Nanobody substitutions on a helix-turn-helix transcriptional regulator

A phenylalanine in the loop just after the sequence Lys-Gly-Leu-Gly is the landmark of this site. The target is a helix-turn-helix transcriptional regulator from Phaeodactylibacter sp.; such proteins typically bind DNA to control genes. The binder is a nanobody, a single antibody domain that makes contact mainly through three loops, CDR1 to CDR3.

Target sequence: MAMYISKNINFLRKGLGFTQGDVAEKIGKTIATVSDYEKGRSLPPLDITVKLCNLFGVTLDELVSRDLAREGYSPQQPLPKEHTDKGNPELLNRLLVQKLEEVAEELKENYPEAYRKLKLEELIRKGK
Starting nanobody: EVQLVESGGGLVQAGGSLRLSCVASGITISNRPLAWYRQPPGNERDWVATINERRTISADSVKGRFTVSRDNAKNTLYLQMNSLEPEDTATYYCWDWYSRIWGQGTLVTVSS

Residues are numbered sequentially along each chain. The landmark is the target's Phe18. Around it lie a greasy patch (Leu12, Leu16), a charged helix face (Asp22, Glu25, Lys26) and a proline-rich loop from Tyr73 to Pro80. Structures and outcomes alike are computed, not measured: each effect comes from comparing how favorable the modelled interfaces look. Every variant is built on the parent sequence, the best design so far, and replaces it only when predicted to bind better.

Variant 1. Adding arginine 100 to glutamine to the binder should make binding weaker, by prediction. In the parent sequence, this CDR3 arginine hydrogen-bonds to the backbone of the target's Gly57 and forms a salt bridge with its Glu62. Glutamine is polar but uncharged, so the loss of that charge pairing probably matters. The new side chain has no reliable modelled position. Arginine stays.

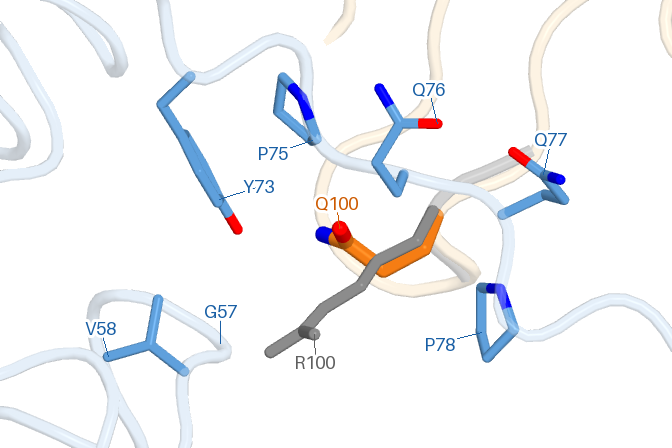
Binder arginine 100 to glutamine, old side chain in gray and new in orange, near the target's Gly57, Tyr73 and Pro75 in blue. These views use one predicted model apiece and draw its polar contacts as dashes; the text counts only contacts that most of the models share.

Variant 2. With asparagine 52 to leucine introduced, the predicted affinity of the binder for the target falls. Asparagine 52, in CDR2, hydrogen-bonds to the backbone of the target's Leu16 and Gly17 and rests against Phe18. Leucine could still offer a greasy surface, but its side chain cannot hydrogen-bond, which likely leaves those backbone groups unsatisfied. The parent sequence is unchanged.

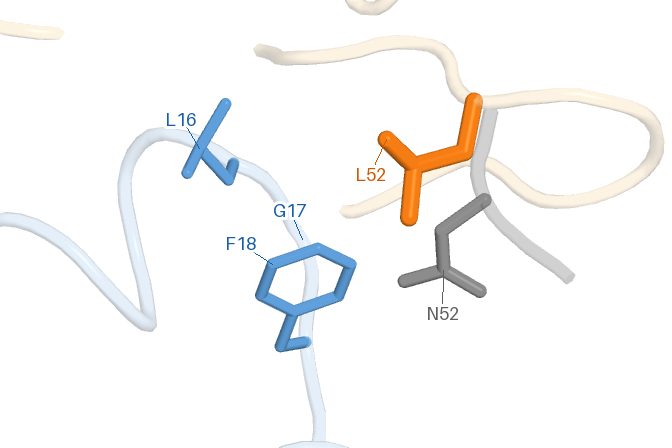
Binder asparagine 52 to leucine, beside the target's Leu16, Gly17 and Phe18.

Variant 3. Probably, isoleucine 57 to tyrosine leaves the binder binding the target less tightly. Isoleucine 57 sits at the end of CDR2 against the target's Gly17. Tyrosine is larger and carries a polar hydroxyl; its bulk may not suit this spot, though its modelled placement is too uncertain to show how. Isoleucine is kept.

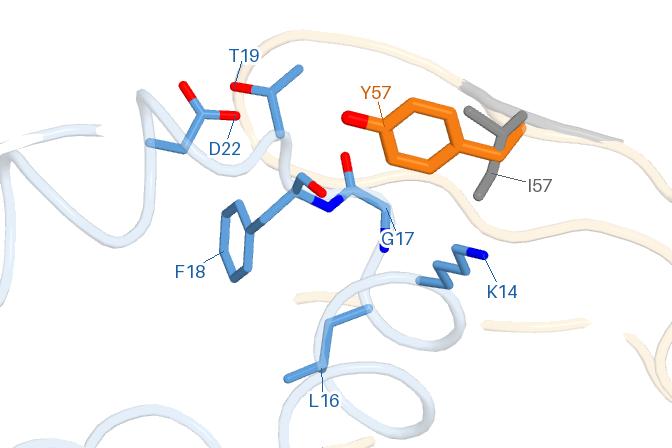
Binder isoleucine 57 to tyrosine, near the target's Gly17, Phe18 and Asp22.

Variant 4. Here is the call for tyrosine 98 to tryptophan: predicted binding is flat. Tyrosine 98, in CDR3, makes only light contact with the target's Leu55 and Gly57; tryptophan instead grazes Thr84. The whole pose shifts. Binder Tyr37 gains contacts with the target's Phe11 and Gly15, while binder Glu53 loses its salt bridge with Lys26 and Arg54 its bridge with Glu25. These gains and losses may offset each other. With no predicted advantage, the substitution is not carried forward.

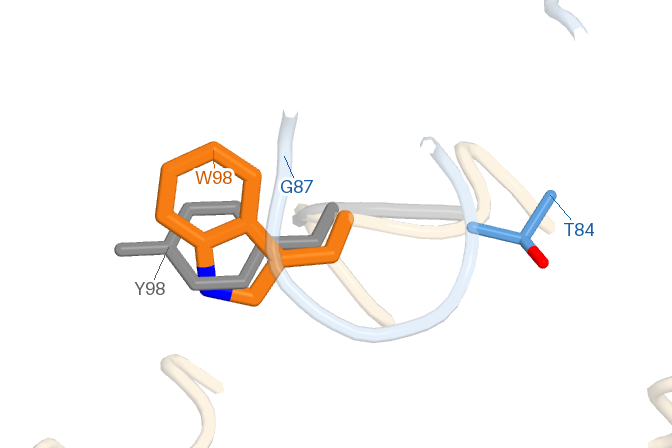
Binder tyrosine 98 to tryptophan, with the target's Thr84 and Gly87.

Variant 5. Arginine 55 to phenylalanine is predicted to be unfavorable for binding. This CDR2 arginine pairs with the target's Asp22 and hydrogen-bonds to the backbone of Gly17. Phenylalanine is aromatic and uncharged, so it can replace neither interaction, a likely reason for the drop. Arginine remains in the parent sequence.

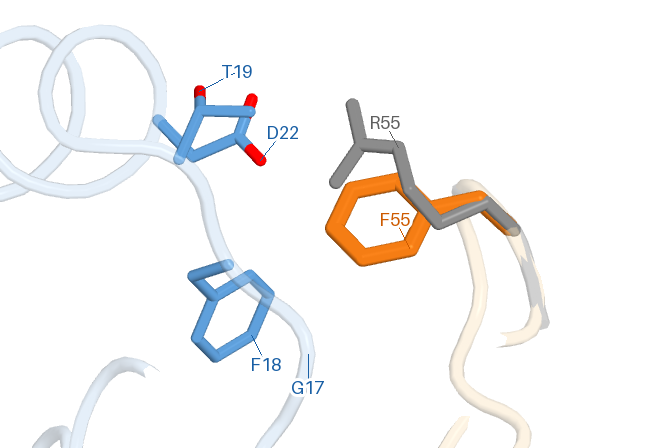
Binder arginine 55 to phenylalanine, near the target's Gly17, Phe18 and Asp22.

Variant 6. Adding tryptophan 95 to tyrosine, tyrosine 98 to phenylalanine and arginine 100 to methionine should, by prediction, make binding weaker. All three lie in CDR3. Trp95 rests on the target's Pro75, Tyr98 lightly touches Leu55 and Gly57, and Arg100 pairs with Glu62. Methionine removes that last charge, which may contribute, but the three effects cannot be separated. None is kept.

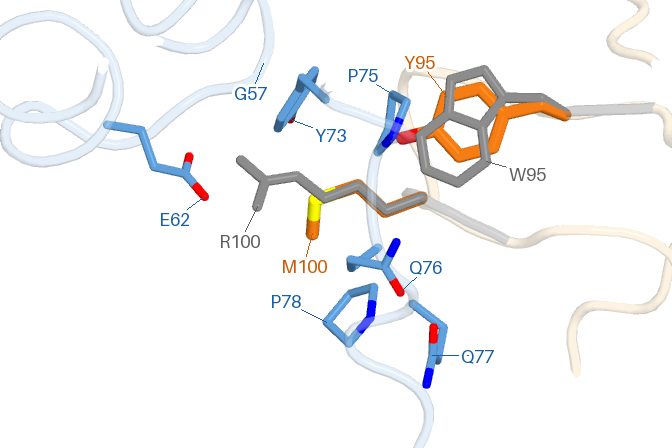
Binder tryptophan 95 to tyrosine and arginine 100 to methionine, near the target's Gly57, Glu62, Tyr73 and Pro75.

Variant 7. With proline 33 to isoleucine introduced, the predicted affinity of the binder for the target rises. Proline 33, in CDR1, rests on the target's Leu16; isoleucine covers both Leu16 and Phe18. The pose also shifts, bringing binder Tyr37 onto the target's Pro75, Gln76 and Pro78, while Thr50 gives up its contacts with Gly15 and Leu16. A broader greasy contact plausibly helps. Isoleucine 33 joins the parent sequence.

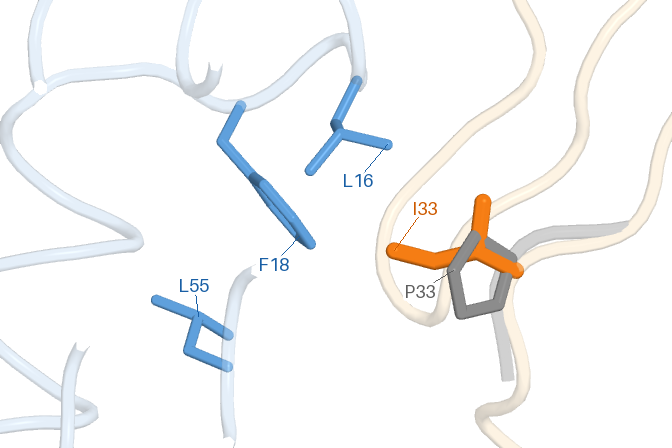
Binder proline 33 to isoleucine, with the target's Leu16, Phe18 and Leu55.

Variant 8. Probably, isoleucine 33 to phenylalanine leaves the binder binding the target far less tightly. Isoleucine 33 now touches the target's Leu16 and Phe18. Phenylalanine is also greasy, so hydrophobicity alone does not settle the matter; its larger, flat ring may fit poorly here. No dependable placement is modelled for it. Isoleucine stays.

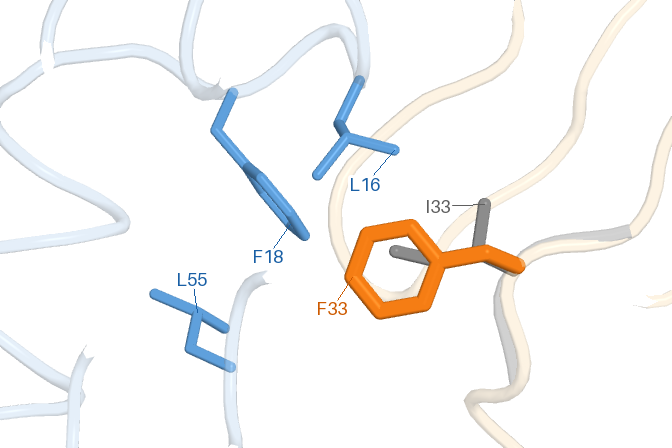
Binder isoleucine 33 to phenylalanine, with the target's Leu16, Phe18 and Leu55.

Variant 9. Here is the call for asparagine 52 to aspartate, arginine 54 to lysine and tyrosine 98 to valine: predicted binding is sharply down. Asn52 holds the backbone of the target's Leu16 and Gly17, and Arg54 pairs with Asp22 and Glu25. Since the earlier shift, Tyr98 hydrogen-bonds to the backbone of Leu55 and rests on Gly57. Valine's side chain cannot make that hydrogen bond, one possible cost among three inseparable changes. All are dropped.

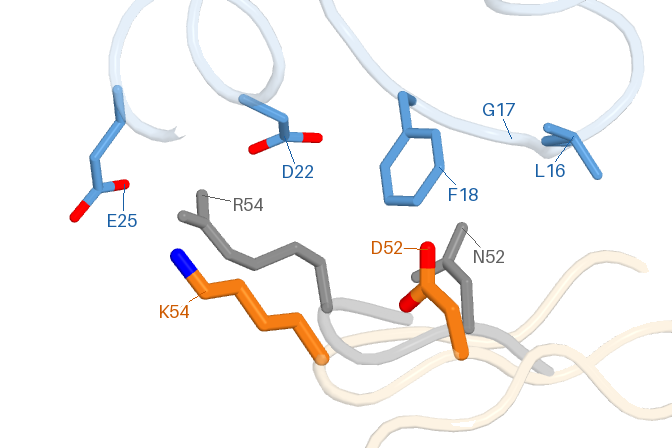
Binder asparagine 52 to aspartate and arginine 54 to lysine, near the target's Gly17, Phe18, Asp22 and Glu25.

Variant 10. Glutamate 53 to arginine together with arginine 55 to glutamate is predicted to be strongly unfavorable for binding. In the parent sequence, CDR2 Glu53 pairs with the target's Lys26, and Arg55 with its Asp22. The substitutions reverse both charges, probably setting like against like at each place. Which reversal costs more is unknown. The original pair is retained.

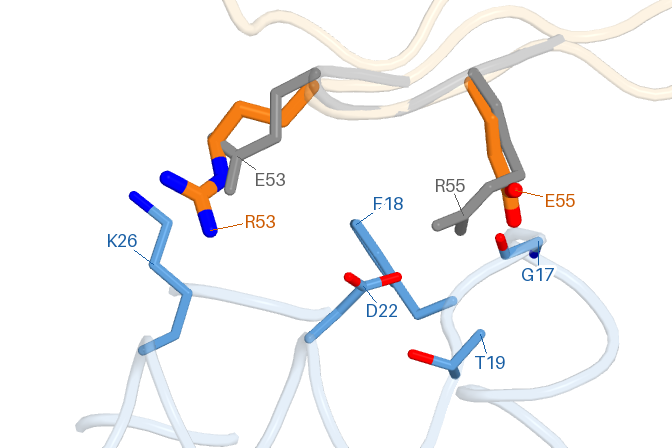
Binder glutamate 53 to arginine and arginine 55 to glutamate, near the target's Gly17, Asp22 and Lys26.

Variant 11. Adding arginine 54 to proline and tryptophan 95 to serine to the binder should make binding weaker, by prediction. Arg54 pairs with the target's Asp22 and Glu25, while Trp95 lies against Pro78; neither replacement keeps a steady contact. In the shifted pose, binder Arg32 reaches the target's Gln98 and Glu102, but Ile33 leaves Phe18. The lost charge and aromatic surface may both matter. Neither substitution is kept.

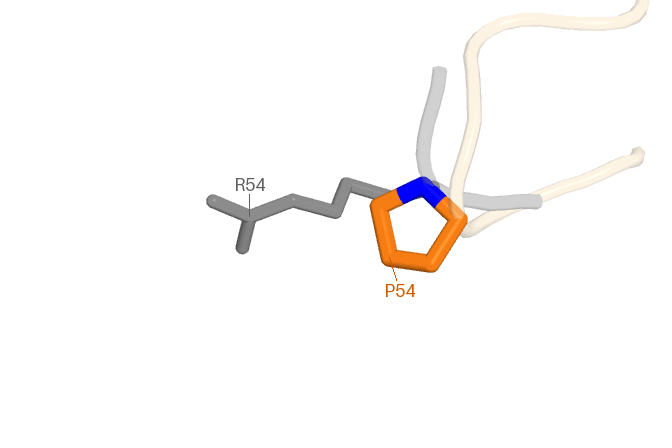
Binder arginine 54 to proline, with no target residue close enough to be drawn.

Variant 12. With glutamate 53 to aspartate, tyrosine 98 to glutamine and arginine 100 to leucine introduced, the predicted affinity of the binder for the target falls steeply. Glu53 pairs with the target's Lys26, Tyr98 contacts Leu55 and Gly57, and Arg100 now hydrogen-bonds to Tyr73 and to the backbone of Gly57. Leucine's side chain cannot hydrogen-bond, which may be part of the loss. The parent sequence stands.

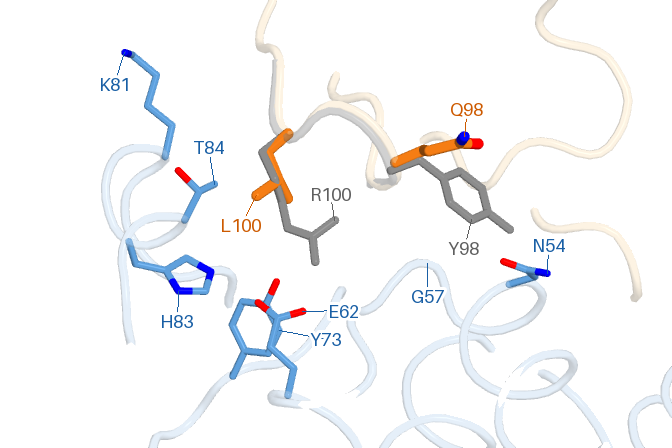
Binder tyrosine 98 to glutamine and arginine 100 to leucine, near the target's Asn54, Gly57, Glu62 and Tyr73.

Variant 13. Probably, arginine 55 to isoleucine with tyrosine 98 to glutamine leaves the binder binding the target far less tightly. Isoleucine cannot pair with the target's Asp22 or hydrogen-bond to the backbone of Gly17 as Arg55 does, a likely cost. Glutamine also replaces the aromatic ring on Gly57, so the blame remains shared. Both original residues stay.

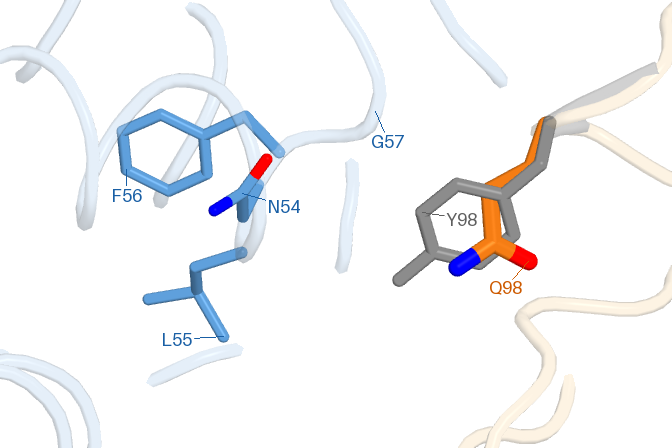
Binder tyrosine 98 to glutamine, near the target's Asn54, Leu55, Phe56 and Gly57.

Variant 14. Here is the call for arginine 54 to methionine and tyrosine 98 to arginine: predicted binding is up. Met54 gives up salt bridges with the target's Asp22 and Glu25 but touches Phe18 as well as Asp22. Arg98 keeps contact with Gly57 while losing the hydrogen bond to Leu55. The pose shifts, and Ile33 trades Phe18 for Phe56. Methionine's greasy contact with Phe18 may help, though the two substitutions are not tested apart. Both enter the parent sequence.

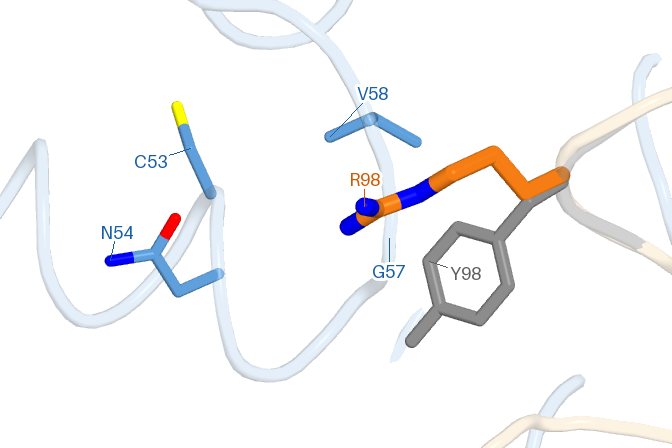
Binder tyrosine 98 to arginine, near the target's Cys53, Asn54, Gly57 and Val58.

Variant 15. Asparagine 31 to glycine, serine 58 to tyrosine and arginine 100 to histidine are together predicted to be favorable for binding. Positions 31 and 58 make no steady contact with the target before or after. His100 keeps the hydrogen bond and packing that Arg100 has with the target's Tyr73. The contacts therefore do not explain the gain, nor show which substitution brings it. All three are carried forward.

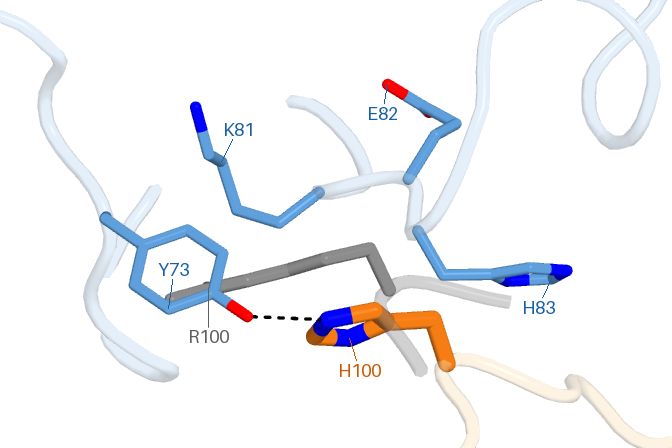
Binder arginine 100 to histidine, near the target's Tyr73, Lys81, Glu82 and His83.

Variant 16. Adding isoleucine 33 to proline, arginine 98 to asparagine and histidine 100 to arginine should, by prediction, make binding much weaker. Ile33 lies on the target's Leu16 and Phe56, Arg98 on Gly57, and His100 on Tyr73. Proline offers less greasy surface than isoleucine, a plausible part of the loss, but the three are not separated. The parent sequence keeps Ile33, Arg98 and His100.

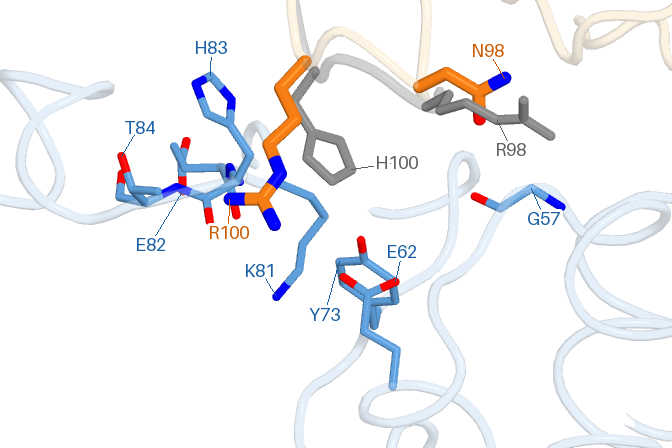
Binder arginine 98 to asparagine and histidine 100 to arginine, near the target's Gly57, Glu62, Tyr73 and His83.

The best design overall is the parent sequence that emerges from variant 15. It is predicted to bind far better than the starting nanobody, with moderate confidence in its modelled interface.

Final nanobody: EVQLVESGGGLVQAGGSLRLSCVASGITISGRILAWYRQPPGNERDWVATINEMRTIYADSVKGRFTVSRDNAKNTLYLQMNSLEPEDTATYYCWDWRSHIWGQGTLVTVSS

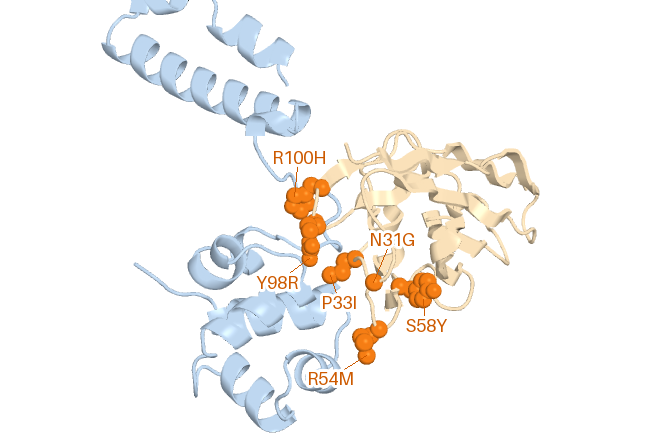
The whole final complex, target in pale blue and binder in pale orange, with side chains that differ from the start as orange spheres.

What does this target want from a binder? The predictions favor a greasy, mid-sized side chain at position 33, against Leu16 and its neighbors: isoleucine does better than proline or phenylalanine. In CDR2, they favor asparagine at 52 for the backbone of Leu16 and Gly17, and arginine at 55 for Asp22 and Gly17. Leucine at 52 and phenylalanine at 55 each fail alone. Glutamate at 53 suits Lys26, though its replacements are tried only in company. Isoleucine at 57 is preferred to tyrosine.

Methionine at 54 looks promising beside Phe18, but it arrives together with arginine 98, so credit is shared. At 98, tryptophan alone is neutral, and the other replacements are tested only in combinations. In CDR3, tryptophan 95 is best left in place, with the same caution; tryptophan 97 touches many target residues but is never varied. At 100, a side chain able to hydrogen-bond to Tyr73 seems useful. Histidine appears in a favorable combination, whereas glutamine alone is unfavorable, so polarity by itself is not enough. Above all, the predictions advise against reversing the charges facing Asp22 and Lys26, or giving up the hydrogen bonds to the loop beside Phe18.